Side-chain swaps in a nanobody against 2-dehydro-3-deoxygalactonokinase

The target was 2-dehydro-3-deoxygalactonokinase from Paracoccaceae, possibly a single domain of it, and the binder was a 126-residue nanobody. All structures and outcomes here came from structure prediction, not measurement, and real binding may differ.

Target: MENWLAGSADNAQLRLWHNGTHASEDIALQGAAPDDLMRTRMDRLGISRAVLAGPDGARRPLPCTAMDPQPAAQGLHLLPGLSQASTGEYATATEATTIAGVLKAQPRFDGAICLTGDTTLWAHISAQEVVSITRTGTGKLFHALYGAILPEIDAEFDHALSETLSRPERLMRLTATATSGAGLGALIGAELAAARPWWLGLQVLAFGPLARFVTHALQLQGTAVTEGASDAALLAGLQHAAG

Starting nanobody, numbered sequentially along the chain: QVQLQESGGGLVQAGGSLRLSCAASERIFRNYLLGWFRQGPGKEREFAAAIGSKLGRTYYADSVKGRFTISRDNDKNTVYLQMNSLKPDDTAVYYCAATNRLIDSISDWRSAVQYWGQGTQVTVSS

Co-folded model of the target and the binder:
Amino acid sequence: MENWLAGSADNAQLRLWHNGTHASEDIALQGAAPDDLMRTRMDRLGISRAVLAGPDGARRPLPCTAMDPQPAAQGLHLLPGLSQASTGEYATATEATTIAGVLKAQPRFDGAICLTGDTTLWAHISAQEVVSITRTGTGKLFHALYGAILPEIDAEFDHALSETLSRPERLMRLTATATSGAGLGALIGAELAAARPWWLGLQVLAFGPLARFVTHALQLQGTAVTEGASDAALLAGLQHAAG
Amino acid sequence: QVQLQESGGGLVQAGGSLRLSCAASERIFRNYLLGWFRQGPGKEREFAAAIGSKLGRTYYADSVKGRFTISRDNDKNTVYLQMNSLKPDDTAVYYCAATNRLIDSISDWRSAVQYWGQGTQVTVSS
Repeated sequence: MENWLAGSADNAQLRLWHNGTHASEDIALQGAAPDDLMRTRMDRLGISRAVLAGPDGARRPLPCTAMDPQPAAQGLHLLPGLSQASTGEYATATEATTIAGVLKAQPRFDGAICLTGDTTLWAHISAQEVVSITRTGTGKLFHALYGAILPEIDAEFDHALSETLSRPERLMRLTATATSGAGLGALIGAELAAARPWWLGLQVLAFGPLARFVTHALQLQGTAVTEGASDAALLAGLQHAAG
Repeated sequence: QVQLQESGGGLVQAGGSLRLSCAASERIFRNYLLGWFRQGPGKEREFAAAIGSKLGRTYYADSVKGRFTISRDNDKNTVYLQMNSLKPDDTAVYYCAATNRLIDSISDWRSAVQYWGQGTQVTVSS
């Protein structure tokens, strides 16, 4: 088995994995292009095979498979994101790679993948393709109003969730005075109202820091939902692309 | 680019006081949860105190509650840790830490930390 290098980049950092490790090394970009940093590291380590999720520009139009590595210089392959022309929405390369990792582990999955974080991406999966996506700002809004620390799921969460799931217009009033628990409940309820085409009548796999709240909310609606681990799915997608 | 810079560590006798400072970039100070972890000899890095940027709420580990006070100075983009009634068990390297990731509980945010300071040594003599 040849050594390989895998990377995932956002605006500020490049996360690196080496062949056979689970721990990432985090490198500040400081204005450098992630692919240049990848190639420099490949040269230094004598590695001729690498994959990178996160370069600018490349997106594949939906519907399509989640994974299609694109060759670049020096044995680096760039992992594209996904685009949806009908709405102008997109999935990042990291998100597409994470979806590919989920589908590698569950190739017959049909339903929705919900990737929570700073924003939440909903992806509808059918016949091993990503069919459609939508994005919500739940994490950003929570952070702006209440900060980074997530609340417990309690009666205030559940009440606010019920309010905005049935009447999403109530979000603006509820967040004016709500505790962080009621605030998150209201945000999740409004999100699920907006994302109904992605979960109603479907099974759902939920990932990321808000997954347990989405899972709880969907379970109350009788939806089949299971949580997964974001970093494991991303690494599985990177390994699949490298393999 | 230095994102977090600690200062104020040193040697102090048991029962004494010390104030640590963490100067942050404006971006981090305004938008991130800021706090302190400490690492005693032969121990893992553990949470001590944190302060939120939005609501200004403070959080403390049980081991320091009532003795340590965390605060913010918005004019200097600086977080302070006032440590009173120091014990030899408080001897550690103290690290400033920051995250804008969502975290499930304050006791569990070590893995979510995006920026660490270099650390400042606090030694409490008996």

The starting design sat mainly on its CDR3 loop. Binder Leu102 lay among target Phe142, His143, Ala148, Leu150, Pro209 and Leu210, where two helices meet adjoining loops. Binder Ile103 formed backbone-to-backbone hydrogen bonds with target Ala148 and Leu150, and binder Asp104 made a salt bridge with target Arg212. The nanobody's Leu33 (CDR1), Tyr59 (CDR2), Ile103 and Ile106 gathered around target Ile149, while its Lys54 rested on target Ala144, Tyr146 and Gly147. Each mutant was built on and compared with the best design so far, the template.

L55E+D104N was predicted to strengthen binding and became the template. Binder Asn104 exchanged the salt bridge for a hydrogen bond and packing with target Arg212, and also bonded to the backbone of target Pro209. An amide can donate a hydrogen bond where a carboxylate cannot, which may have helped. In CDR2, Leu55 had only grazed the target and Glu55 made no lasting contact, while binder Lys54 left target Gly147.

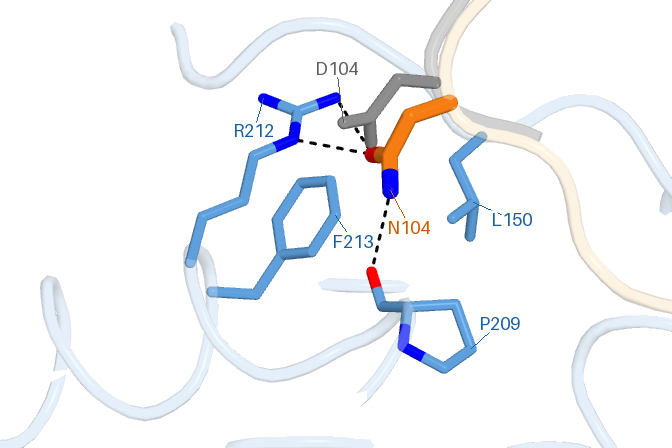
D104N near target Pro209 and Arg212, with the old side chain gray, the new one orange and target residues blue. Each close-up shows one of several predicted models, with close polar atoms joined by dashes; the discussion ignores those that don't recur across predictions.

The calculation strongly disfavored N104Y+Q114E. Binder Tyr104 kept its hold on target Arg212 but lost the bond to Pro209, perhaps because the ring suited the spot poorly. Binder position 114 skimmed target Gln13 either way, and a new hydrogen bond from binder Asn100 to target His143 did not compensate.

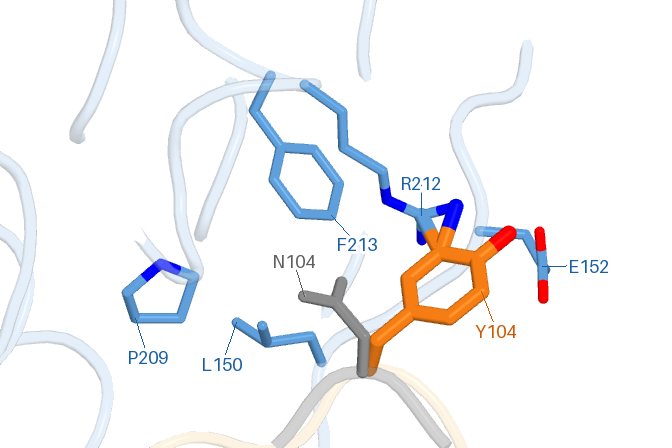
N104Y beside target Leu150, Pro209 and Arg212.

Y59F+L102P was predicted to be very damaging, and the nanobody could not be placed reliably. Proline shortened the side chain in the target's hydrophobic pocket and would constrain the CDR3 backbone. The other swap removed a hydroxyl from the ring lying on target Ile149. Either could have contributed.

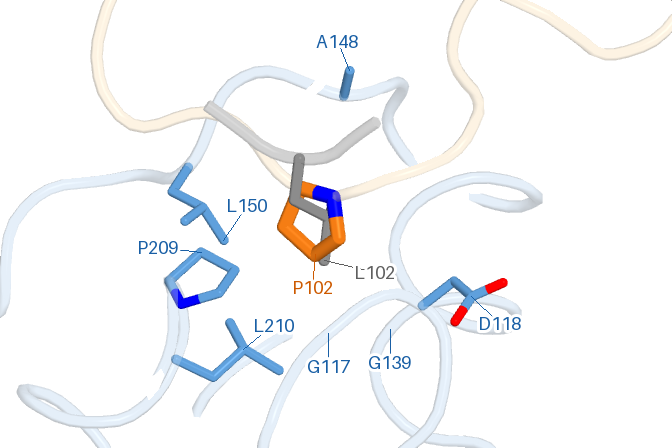
L102P with target Gly139, Leu150, Pro209 and Leu210.

N100F+I103T was predicted to weaken binding. Binder Phe100 kept the backbone bond and packing with target His143, and Thr103 kept its backbone bonds and its contact with target Ile149. These unchanged contacts did not explain the loss, though threonine offers an isoleucine less nonpolar surface.

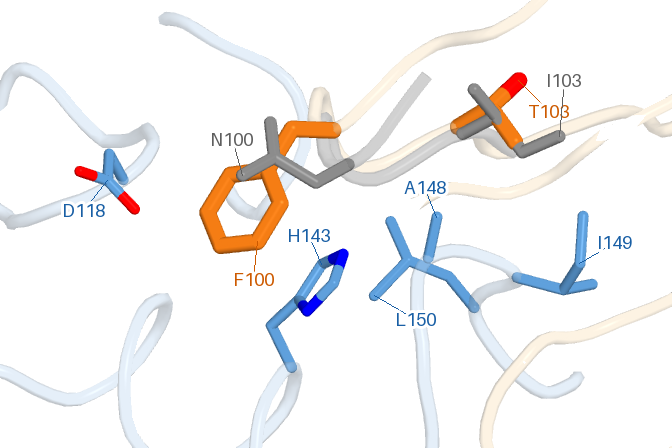
N100F+I103T alongside target His143, Ala148, Ile149 and Leu150.

For L33Y+Y59F, the prediction was much weaker binding, with no dependable binding mode. Both binder positions had touched target Ile149. A tyrosine at 33 may have crowded that cluster, but the lost hydroxyl at 59 could not be excluded as a cause.

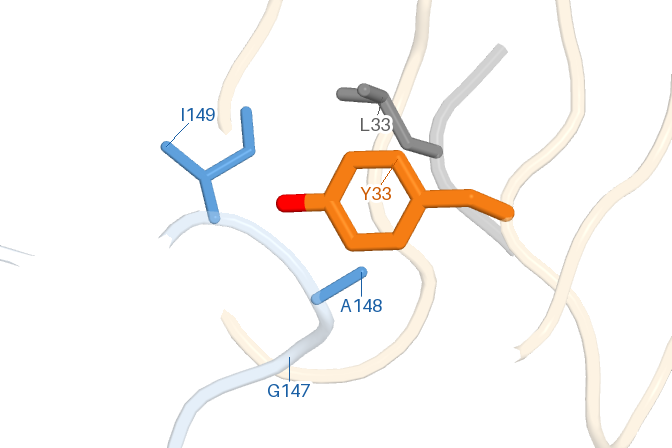
L33Y next to target Gly147, Ala148 and Ile149.

L33K+L102E+N104G was heavily disfavored, and its placement was uncertain. It put charges at two binder positions that had covered nonpolar target surface and removed the side chain that bonded to target Pro209 and Arg212. Any of these changes could have been costly.

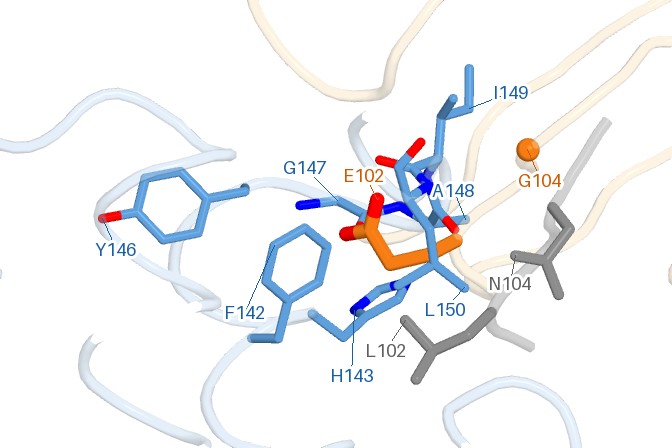
L102E+N104G laid onto the earlier design's pose, with target Phe142, His143, Ala148 and Leu150.

L102I+N104W was also predicted to be highly damaging and gave no trustworthy pose. Isoleucine is as hydrophobic as leucine but branches nearer the backbone, so it may have fitted the pocket badly. Tryptophan meanwhile brought a large ring to the position facing target Arg212.

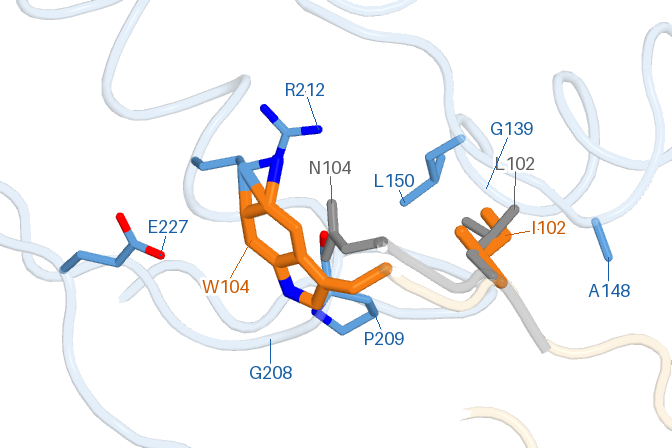
L102I+N104W near target Leu150, Pro209 and Arg212.

I103A+N104K was predicted to weaken binding sharply. Binder Ala103 retained the backbone bonds but no longer reached target Ile149. Binder Lys104 lost both hydrogen bonds and only brushed target Leu150 and Arg212, whose like charge may have repelled it.

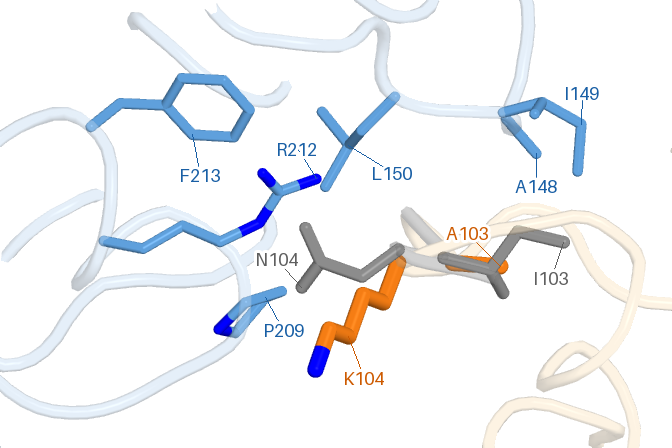
I103A+N104K with target Ile149, Leu150 and Arg212.

The calculation favored N31D+L102F, which became the template. Binder Phe102 touched the same target residues as the leucine had, Gly139 included, and its larger ring plausibly filled the pocket more fully. Position 31 in CDR1 stayed at the fringe of target His143, although its share of the gain was not isolated. In this template, binder Asn104 bonded to target Arg212 alone.

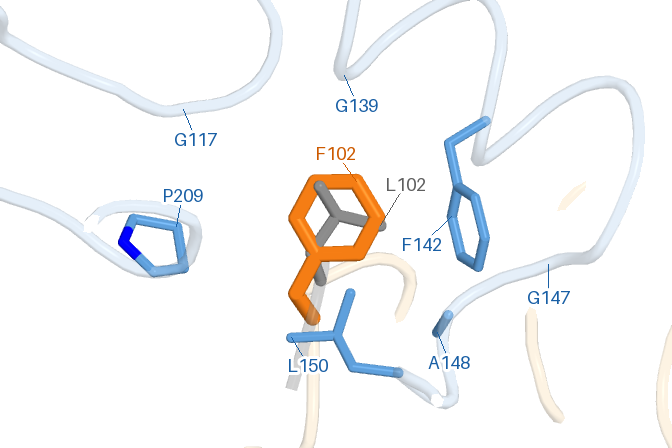
L102F among target Gly139, Phe142, Leu150 and Pro209.

Y59K+F102Q was predicted to be severely damaging, leaving no reliable pose. The binder lost the ring against target Ile149 and the ring in the pocket together, and charged or polar replacements were probably poor partners for those greasy surfaces.

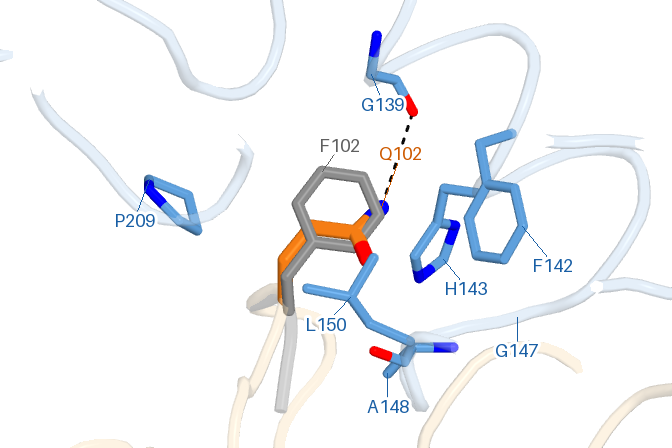
F102Q with target Phe142, His143, Leu150 and Pro209.

F102L+N104Y+S111G was strongly disfavored. Binder Leu102 fell short of target Gly139, and Tyr104 traded the hydrogen bond to target Arg212 for packing on Leu150 and Arg212 and a bond to the Pro209 backbone. Binder Asn100 let go of target His143, Ile106 settled onto target Ile149, and position 111 stayed out of contact. Tyrosine at 104 had now accompanied a large predicted loss whether or not it reached Pro209.

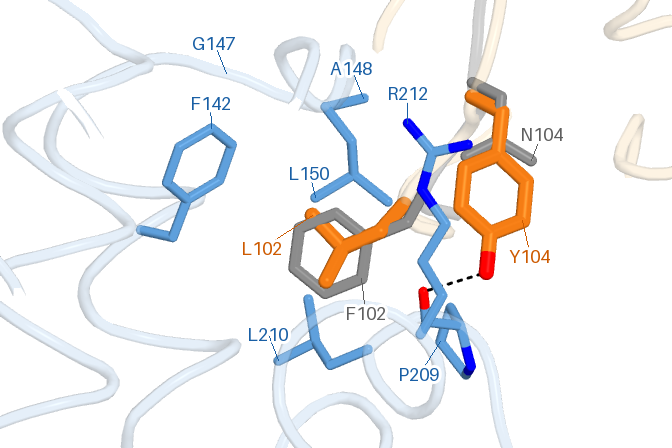
F102L+N104Y near target Phe142, Leu150, Pro209 and Arg212.

A large drop in binding was predicted for D31R+R101H+N104T. Binder His101 lacked the arginine's hydrogen bond to target Gln13, and the shorter Thr104 lacked the one to target Arg212. Binder Arg31 remained peripheral. The lost bonds offered a possible explanation, but the swaps could not be separated.

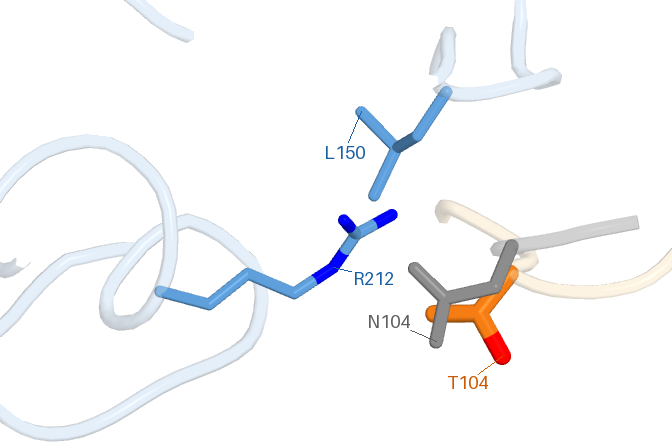
N104T beside target Leu150 and Arg212.

I103L+N104S was predicted to be damaging. Binder Leu103 preserved the backbone bonds and the contact with target Ile149, whereas Ser104 made no bond to target Arg212, perhaps being too short. Binder Asn100 also stopped packing against target His143.

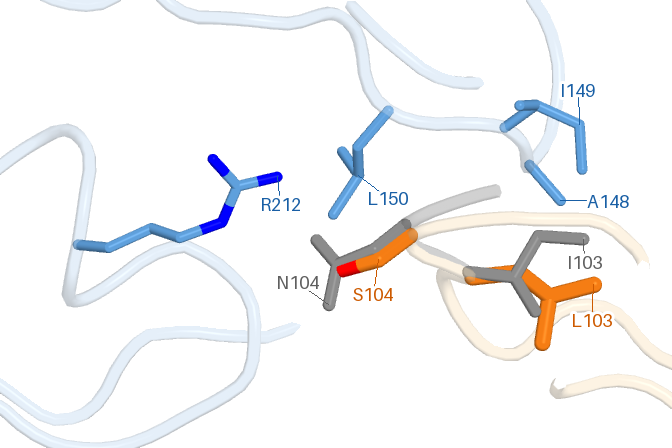
I103L+N104S with target Ala148, Ile149, Leu150 and Arg212.

The calculation went heavily against F102V+I106A. Binder Val102 lost target His143, Ala148 and Leu210, suggesting an underfilled pocket, while position 106 was marginal before and after. New contacts from binder Leu33 and Ile103 to target Ala148, and from Asn104 to the Pro209 backbone, did not make up the difference.

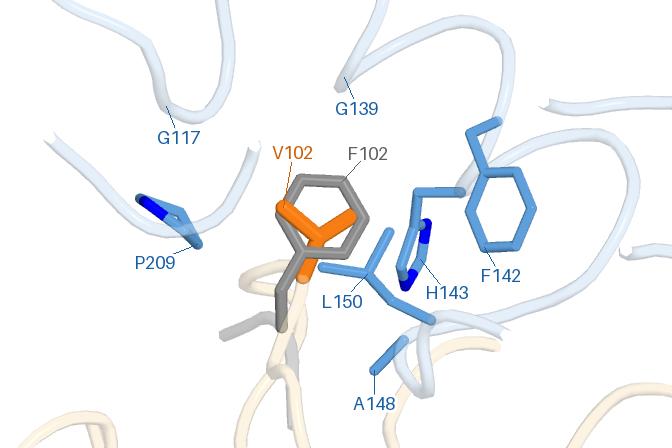
F102V among target Gly139, Phe142, Leu150 and Pro209.

Y59F+F102Q was predicted to weaken binding greatly, and no convincing pose emerged. Keeping a ring at binder position 59 did not rescue the glutamine at 102. That fitted a pocket averse to polar groups, though every mutant carrying Y59F had lost its pose too.

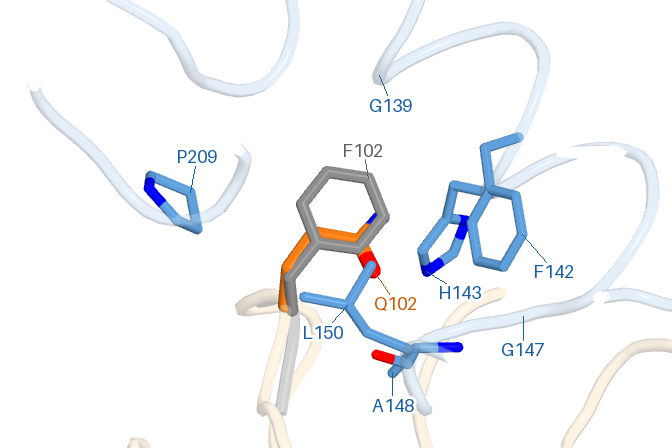
F102Q near target Gly139, Phe142, Ala148 and Leu150.

F102V+Y115S was likewise strongly disfavored, with the nanobody's position unresolved. Valine again shrank the side chain in the pocket. Binder Tyr115 had only skimmed target Ala12, so any cost of the serine may have come through the shape of CDR3.

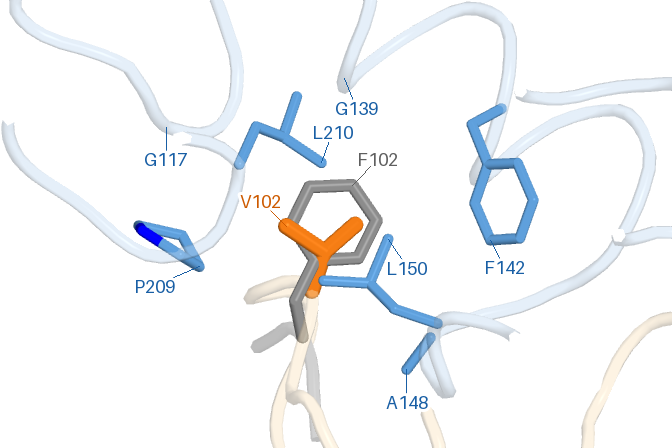
F102V with target Phe142, Leu150, Pro209 and Leu210.

N100K+R101K+W109F was predicted to be advantageous and became the template. Binder Lys100 kept the backbone bond to target His143 but not the packing, Lys101 gave up the bond to target Gln13, and position 109 had no stable target contact. The contacts did not account for the gain, but they suggested that the Gln13 bond was dispensable.

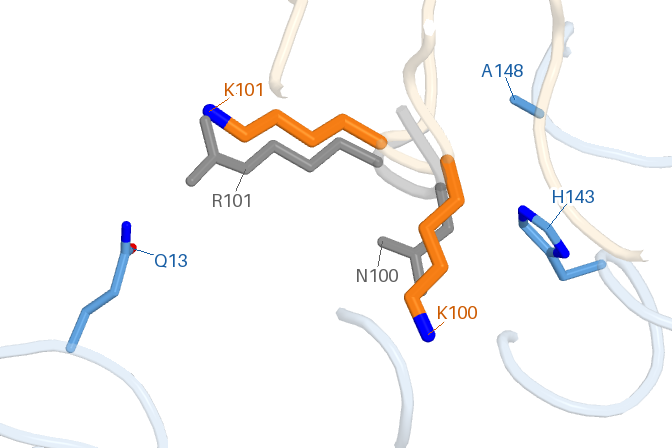
N100K+R101K near target Gln13, His143 and Ala148.

That mutant was the best design overall, carrying N31D+L55E+N100K+R101K+L102F+D104N+W109F. Its interface was modelled with confidence, and it was predicted to bind far better than the starting design.

Final nanobody: QVQLQESGGGLVQAGGSLRLSCAASERIFRDYLLGWFRQGPGKEREFAAAIGSKEGRTYYADSVKGRFTISRDNDKNTVYLQMNSLKPDDTAVYYCAATKKFINSISDFRSAVQYWGQGTQVTVSS

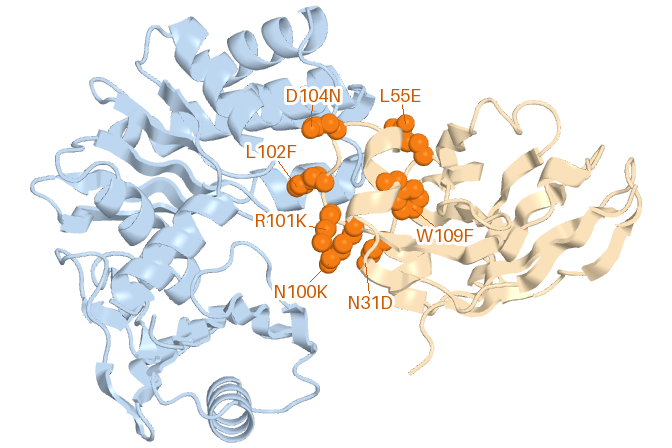
The final complex, with the target pale blue, the binder pale orange and side chains that differ from the start as orange spheres.

Since the swaps always came in groups, the preferences at single positions are inferences. The predictions favored a large hydrophobic residue at binder position 102, phenylalanine or else leucine, in the pocket lined by target Gly139, Phe142, His143, Ala148, Leu150, Pro209 and Leu210. They favored isoleucine at 103, pairing its backbone with target Ala148 and Leu150 and enclosing target Ile149 together with binder Leu33 and Tyr59. At 104 they favored asparagine, hydrogen-bonded to target Arg212. Binder Lys54 on target Ala144, Leu145 and Tyr146, and the backbone of binder position 100 on target His143, completed the site.

The calculation disfavored mutants with polar, charged, beta-branched or proline residues at 102, and those with aromatic, positive or small residues at 104. It also disfavored every mutant that altered binder positions 33, 59 or 103 around target Ile149, even conservatively.